Fitting a nanobody to a dinitrogenase iron-molybdenum cofactor protein

The starting design is a 112-residue nanobody set against a dinitrogenase iron-molybdenum cofactor protein, or possibly one domain of it.

Target sequence: MSMKVAIACTLGKVAEHFGYCEKFVIYEIEAGKIKSKEEVKNPGHVPGYLPKFLKEKGVDIVIAGGIGPRAINLLNSFNIKVISRVSGNEKEVIENFLKGELKEMSRSCKE

Starting nanobody: EVQLVESGGGLVQAGGSLRLSCVASGITIKNPNMAWYRQPPGNERDWVATIILDFTNYADSVKGRFTVSRDNAKNTLYLQMNSLEPEDTATYYCWDYKYDIWGQGTLVTVSS

Predicted complex (target, then binder):
Amino acid sequence: MSMKVAIACTLGKVAEHFGYCEKFVIYEIEAGKIKSKEEVKNPGHVPGYLPKFLKEKGVDIVIAGGIGPRAINLLNSFNIKVISRVSGNEKEVIENFLKGELKEMSRSCKE
Amino acid sequence: EVQLVESGGGLVQAGGSLRLSCVASGITIKNPNMAWYRQPPGNERDWVATIILDFTNYADSVKGRFTVSRDNAKNTLYLQMNSLEPEDTATYYCWDYKYDIWGQGTLVTVSS
Repeated sequence: MSMKVAIACTLGKVAEHFGYCEKFVIYEIEAGKIKSKEEVKNPGHVPGYLPKFLKEKGVDIVIAGGIGPRAINLLNSFNIKVISRVSGNEKEVIENFLKGELKEMSRSCKE
Repeated sequence: EVQLVESGGGLVQAGGSLRLSCVASGITIKNPNMAWYRQPPGNERDWVATIILDFTNYADSVKGRFTVSRDNAKNTLYLQMNSLEPEDTATYYCWDYKYDIWGQGTLVTVSS
């Protein structure tokens, strides 16, 4: 019925590394709209644990800046979709996701 | 001035299929957050399905029977409805999250 989207966050921004984020901001999306928001401290740095932790929270989609291939494989095995190479303010990111305007950062672009 | 126009409704026998269309105009949206809702006679508008980017989600009552899809080149959202039941009788509406707008609706009547 609902969809849960977890954003790996540090200091209000999408974390550069999934495993070392400060916390996960978990949005519950019902009928295409935000129903609720939960903030959960990163439970620890144990390899392989975070994908299971997010599965137990009922997460359907994870958004982060960087996620290693082993973590991606575990998340995918739990039917958790991964959107990587995302940056910016987490509130703007979830809104852009909902508007269909979320953009993944390409490799190295000059600014 | 964004507009949504639904079509494809009609009378169909139980077990049959229909495909609804929702044509979006006045926008250049490639991967919008859009949804289908339905309003059964005498009842409130209920959520049916959502598509966000390439992710889809469905109400339990329609999962496995209905499929939402879109054609970005035609700015059109589709709802493929299979194995229709009399309880699927409703006016079906499409909805766009970004502009928070609804179409006029298209009536689907499923006879037993």

All structures and binding changes here are computed, and none is confirmed by measurement. Numbering is sequential along each chain, with no antibody scheme applied.

The binder's CDR2 rests I52, L53 and F55 on target F97. In CDR1, N33 hydrogen-bonds to the backbone of target G32 and L98, while framework Y37 and W47 meet target A31. In CDR3, W95 lies against target K33, Y97 hydrogen-bonds to target E95, and K98 pairs with target E101. Each trial makes replacements in the parent, meaning the best design so far.

Is N33L, in CDR1, predicted to harm or help the complex? It is very harmful, and the parent stays. Asparagine hydrogen-bonds to the backbone of target G32 and L98, which a leucine side chain cannot do. That may matter in this parent, but the variant has no reliable placement to inspect.

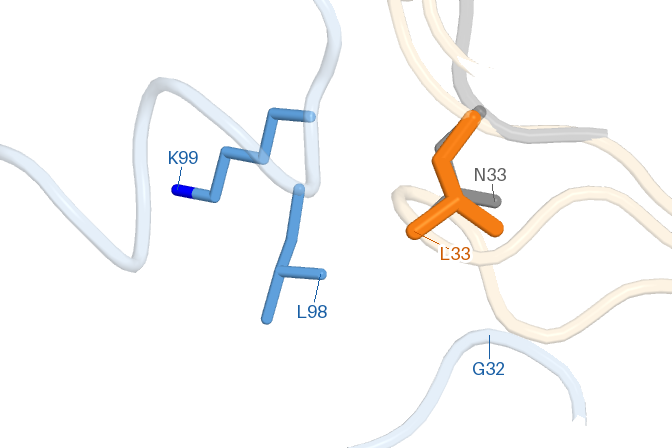
N33L overlaid on the parent's pose near target G32, L98 and K99, with the old side chain gray, the new one orange and target residues blue. The close-ups each come from a single predicted structure, whose polar contacts are dashed; the text follows the consensus of the predictions, so the two can differ.

Would you keep the CDR1 variant P32G or drop it? Keep it; predicted binding improves, and it becomes the parent. Both residues only graze target K99 and G100, and binder N33 stops packing on target L98, so contacts do not explain the gain. Glycine may let the loop settle more comfortably.

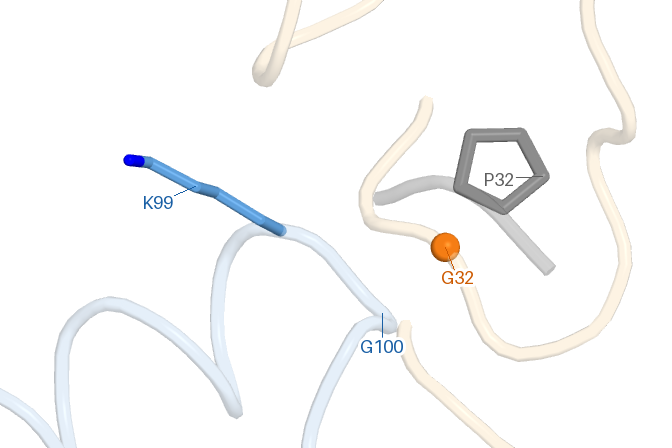
P32G beside target K99 and G100.

Is predicted binding diminished in the N33Y variant? Yes, and it is set aside. Tyrosine lies against target I29, G32 and L98 and makes a main-chain hydrogen bond with L98, but gives up the bond to target G32. Binder W47 and W95 also lose contact with target A31 and K33, respectively, so the ring may disturb its neighbors.

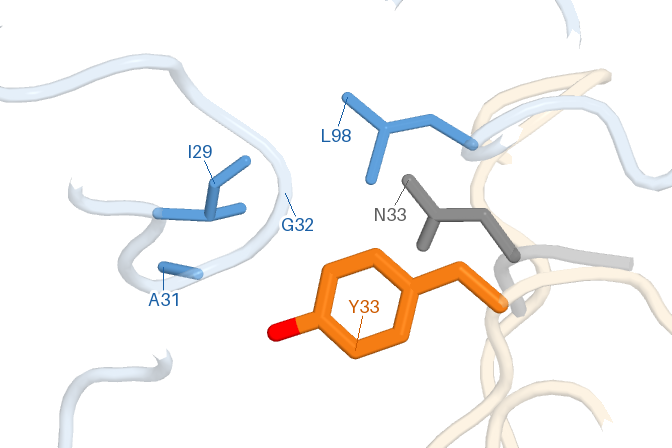
N33Y with target I29, A31, G32 and L98.

Gain, loss or no change from N57R, in CDR2? A predicted gain, which is carried forward. Asparagine makes one hydrogen bond, to the backbone of target M1. Arginine stretches along target M1, S2 and M3, bonds to the S2 backbone and forms a salt bridge with D60. Its length and charge both seem to suit this site.

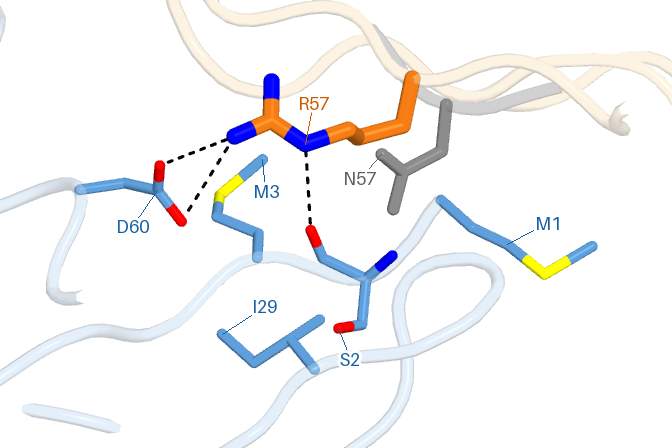
N57R with target M1, S2, M3 and D60.

Would L53G, also in CDR2, be a gain or a loss? Neither, by prediction, so the parent stands. Leucine leans on target F97, whereas glycine keeps no lasting contact. This bit of packing appears dispensable.

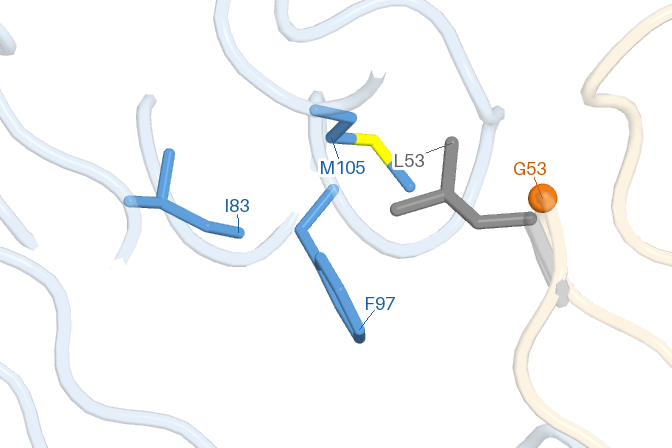
L53G near target I83, F97 and M105.

Are N33L and I52L together harmful or helpful? Helpful in the model, and both enter the parent. Binder L52 spreads over target M3, F97 and L98, where isoleucine reaches only F97. Binder L33 loses the hydrogen bond to target G32 but packs against I29, G32 and L98, retaining a main-chain bond with L98.

The leucines plausibly cover one hydrophobic patch together, though neither can be credited alone. N33L fares badly in the starting design, so its effect seems to depend on the surrounding sequence.

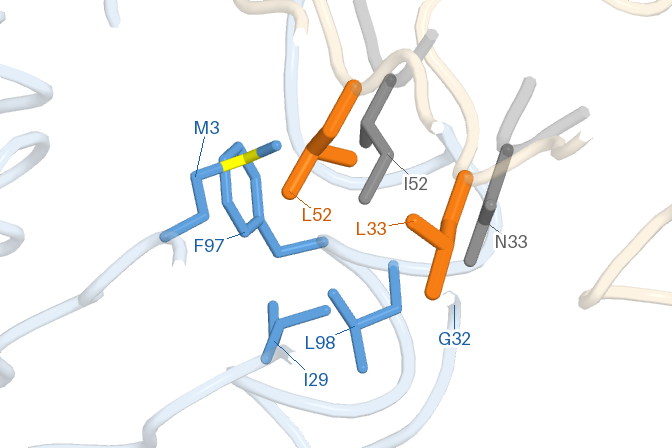
N33L and I52L with target M3, I29, G32, F97 and L98.

Would you keep a variant carrying G32K and L53Q? Drop it; predicted binding suffers badly, and no dependable pose emerges. In the parent, binder G32 skims target L98, K99 and G100, and binder L53 rests on target K81 and F97. Lysine might stiffen the loop or repel target K99, and glutamine might suit F97 poorly, but the effects cannot be separated.

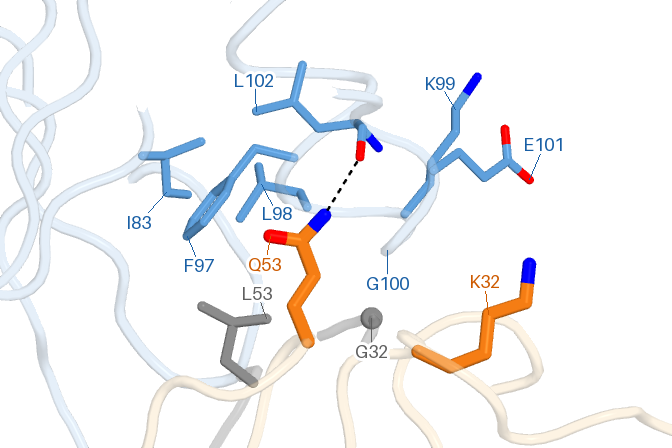
G32K and L53Q near target F97, L98, K99 and G100.

Is computed binding diminished by Y97F, in CDR3? Yes, sharply, and tyrosine stays. Phenylalanine still lies against target L98 and K99, but loses both the hydrogen bond and the packing with E95. Only a hydroxyl has been removed, which suggests that this group anchors the ring to the target's helix.

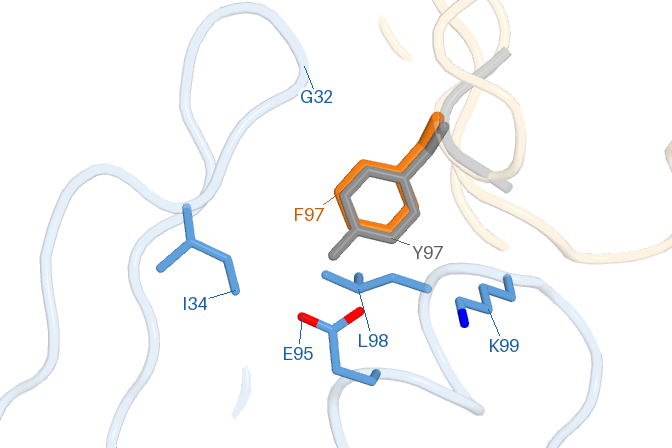
Y97F with target E95, L98 and K99.

Gain, loss or no change from R57A with Y97R? A large predicted loss, so neither is adopted. Alanine gives up arginine's hold on target M1, S2, M3 and D60. Binder R97 forms a salt bridge with target E95 and bonds to the target's G32 backbone, but no longer packs on E95 or K99. Either replacement could be responsible.

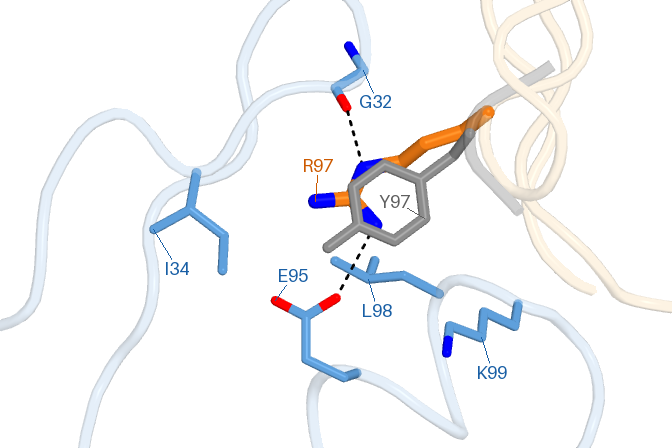
Y97R with target G32, E95, L98 and K99.

Would R57V be a gain or a loss? A large loss in the prediction, and arginine remains. Valine still touches target M1, S2 and M3, yet cannot supply the hydrogen bond to S2 or the salt bridge to D60. Those polar links probably account for much of arginine's value.

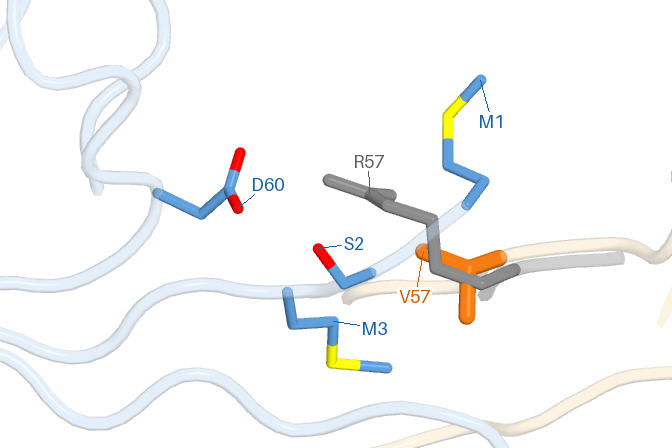
R57V with target M1, S2, M3 and D60.

Is L52K harmful or helpful to the modelled complex? Very harmful, and the parent is unchanged. Leucine sits among target M3, F97 and L98, while the lysine variant finds no convincing placement. Burying a charge among these oily side chains is the likely cost.

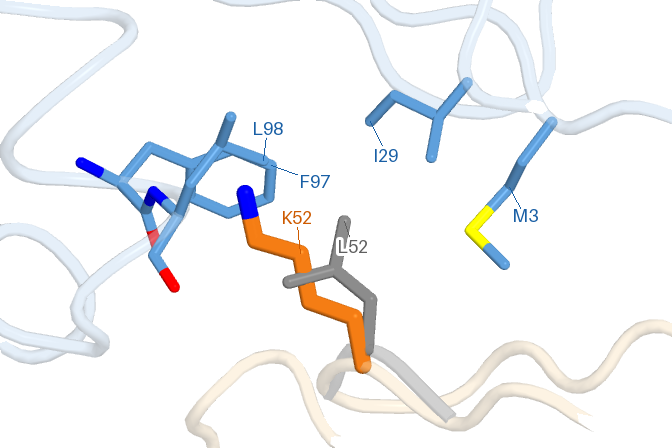
L52K overlaid on the parent's pose near target M3, I29, F97 and L98.

Would you keep the CDR3 variant W95K or drop it? Drop it; expected binding falls steeply, with no trustworthy pose. Tryptophan lies against target G32, whose lack of a side chain lets a flat ring approach closely. A flexible, charged lysine may be a poor substitute there, or may support the binder's own loop less well.

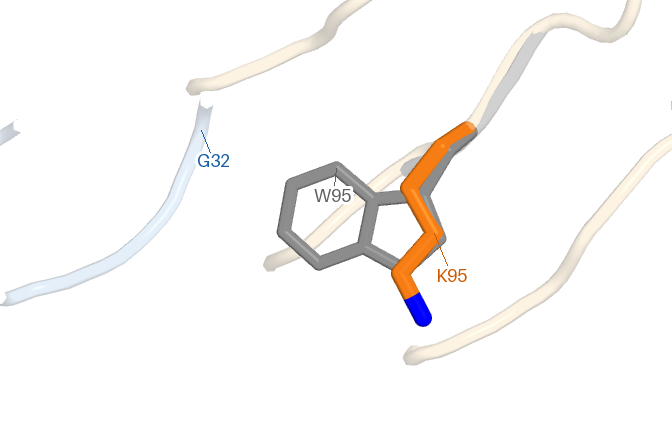
W95K overlaid on the parent's pose near target G32.

Is predicted binding diminished in the CDR2 variant F55L? No; it is enhanced, and this becomes the parent. Phenylalanine contacts target M3, D60, I61 and K81, while leucine keeps just M3 and D60. Binder L53 slips off target F97, but binder D54 gains a salt bridge with target K81. The smaller side chain may make room for that pairing.

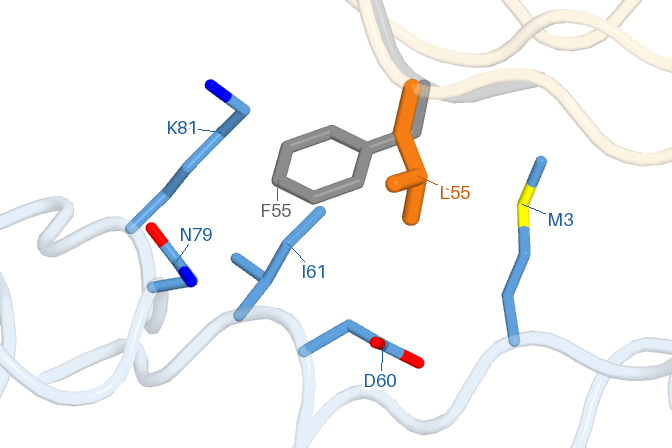
F55L with target M3, D60, I61 and K81.

Gain, loss or no change from L33S with T50N? A computed gain, and both are retained. Serine gives up leucine's packing on target I29 and G32, but restores a hydrogen bond to the G32 backbone and keeps the contacts with L98. In CDR2, position 50 shifts from target M3 to A31 and G32, and binder W95 regains target K33. Small polar residues may suit this exposed backbone, though their separate contributions are unknown.

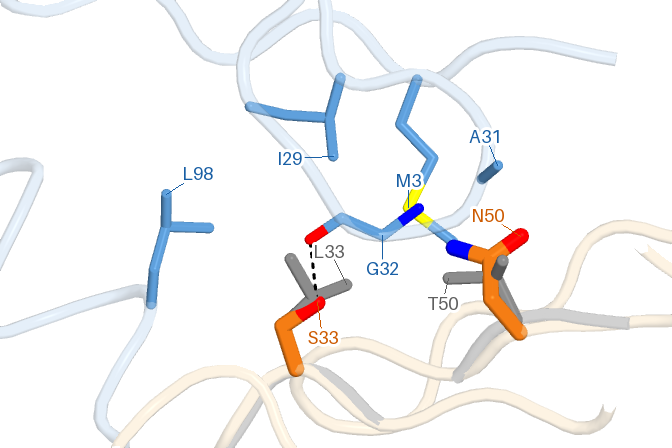
L33S and T50N with target M3, A31, G32 and L98.

Would Y97R alone be a gain or a loss? A large predicted loss, even with binder R57 intact, so it is discarded. Arginine again pairs with target E95 and bonds to the target's G32 backbone, while losing tyrosine's packing on E95 and K99. Binder S33 also stops packing on target L98. A salt bridge apparently cannot replace the ring and hydroxyl together.

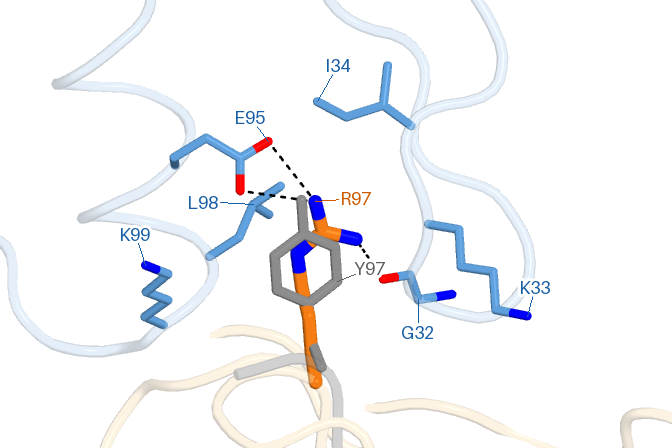
Y97R with target G32, E95, L98 and K99.

Is N31T, in CDR1, harmful or helpful? Neither; it is predicted to be roughly neutral and is not taken up. Asparagine brushes target F97 and G100, and threonine only G100, so little seems to be at stake.

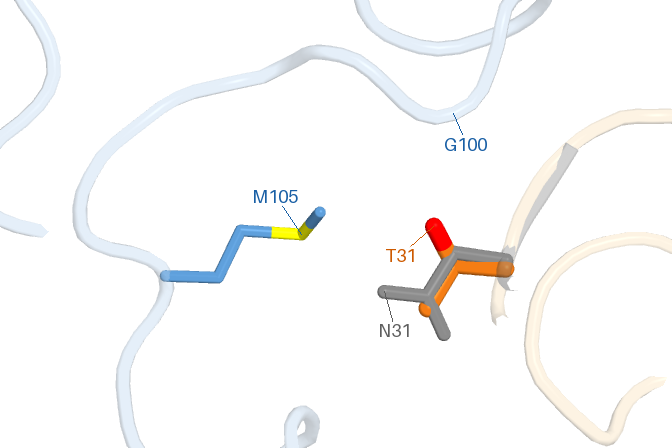
N31T near target G100 and M105.

Would you keep Y97D or drop it? Drop it; predicted binding is far poorer, and the pose is unresolved. Aspartate removes the ring that covers target L98 and K99 and would bring a negative charge near target E95, probably repelling it.

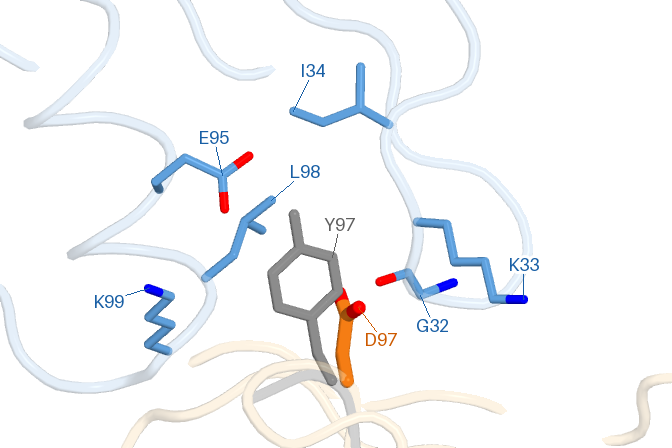
Y97D overlaid on the parent's pose near target E95, L98 and K99.

Is modelled binding diminished in the Y97P variant? Yes, greatly, and the parent holds. The variant cannot be placed with confidence. Proline lacks tyrosine's reach and its hydroxyl for target E95, and may also distort CDR3.

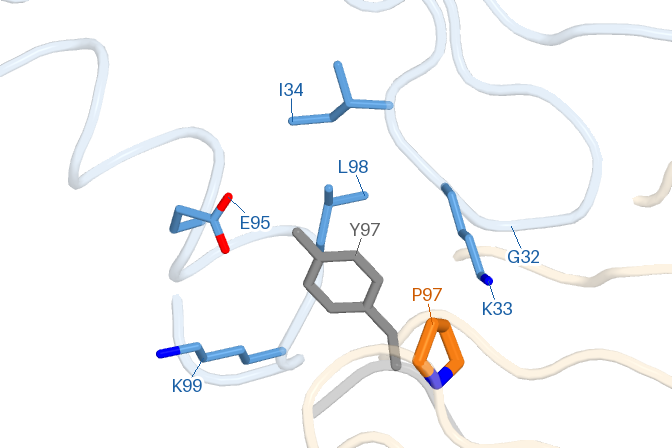
Y97P overlaid on the parent's pose near target E95, L98 and K99.

Gain, loss or no change from N50D? A large predicted loss, with no settled pose, so asparagine stays. It rests against target A31 and G32. Aspartate is nearly the same size, which points to its negative charge, or the missing amide donor, as the difficulty beside this uncharged turn.

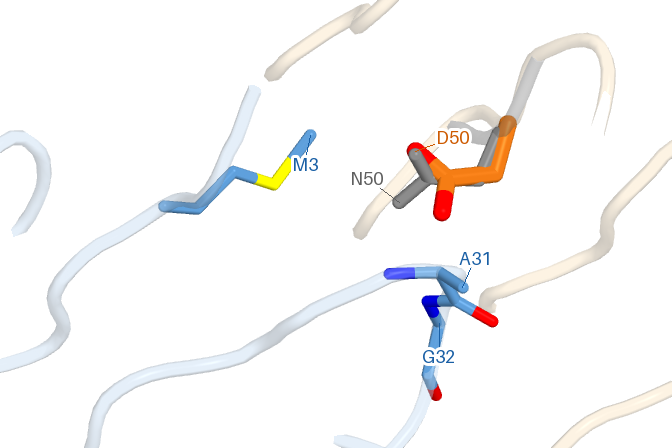
N50D overlaid on the parent's pose near target M3, A31 and G32.

The best design overall is the one produced by L33S with T50N. Relative to the start it carries P32G, N33S, T50N, I52L, F55L and N57R. It is predicted to bind far better, and its modelled interface is confident.

Final nanobody: EVQLVESGGGLVQAGGSLRLSCVASGITIKNGSMAWYRQPPGNERDWVANILLDLTRYADSVKGRFTVSRDNAKNTLYLQMNSLEPEDTATYYCWDYKYDIWGQGTLVTVSS

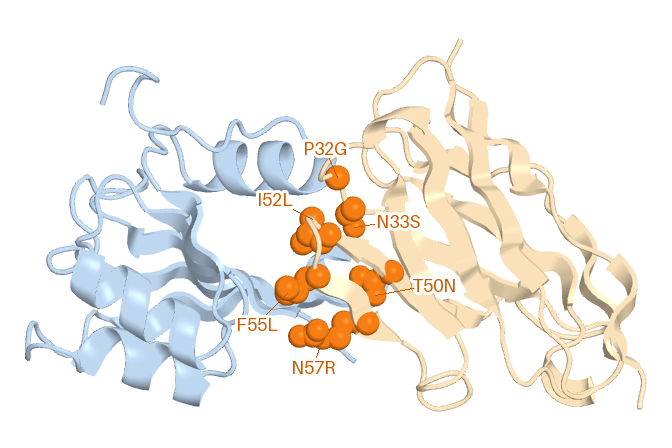
The whole final complex, with the target pale blue, the binder pale orange and side chains that differ from the start as orange spheres.

For this target, the predictions favor a hydrophobic center with well-placed polar links around it. They favor leucine at binder position 52, against target M3, F97 and L98, and tyrosine at 97, with its ring on target L98 and K99 and its hydroxyl at E95. At 57 they favor arginine, which reaches both the target's N-terminal backbone and D60. Leucine is preferred to phenylalanine at 55, where it accompanies a salt bridge from binder D54 to target K81.

Around the target's A31 and G32, the favored set is serine at binder position 33, asparagine at 50 and tryptophan at 95, with glycine at 32 in the adjoining loop. Binder positions 31 and 53 each tolerate the single replacement tried alone there. The predictions argue against lysine at 52 or 95, aspartate at 50, tyrosine at 33, valine at 57, the pairing of G32K with L53Q, and every replacement tried for binder Y97.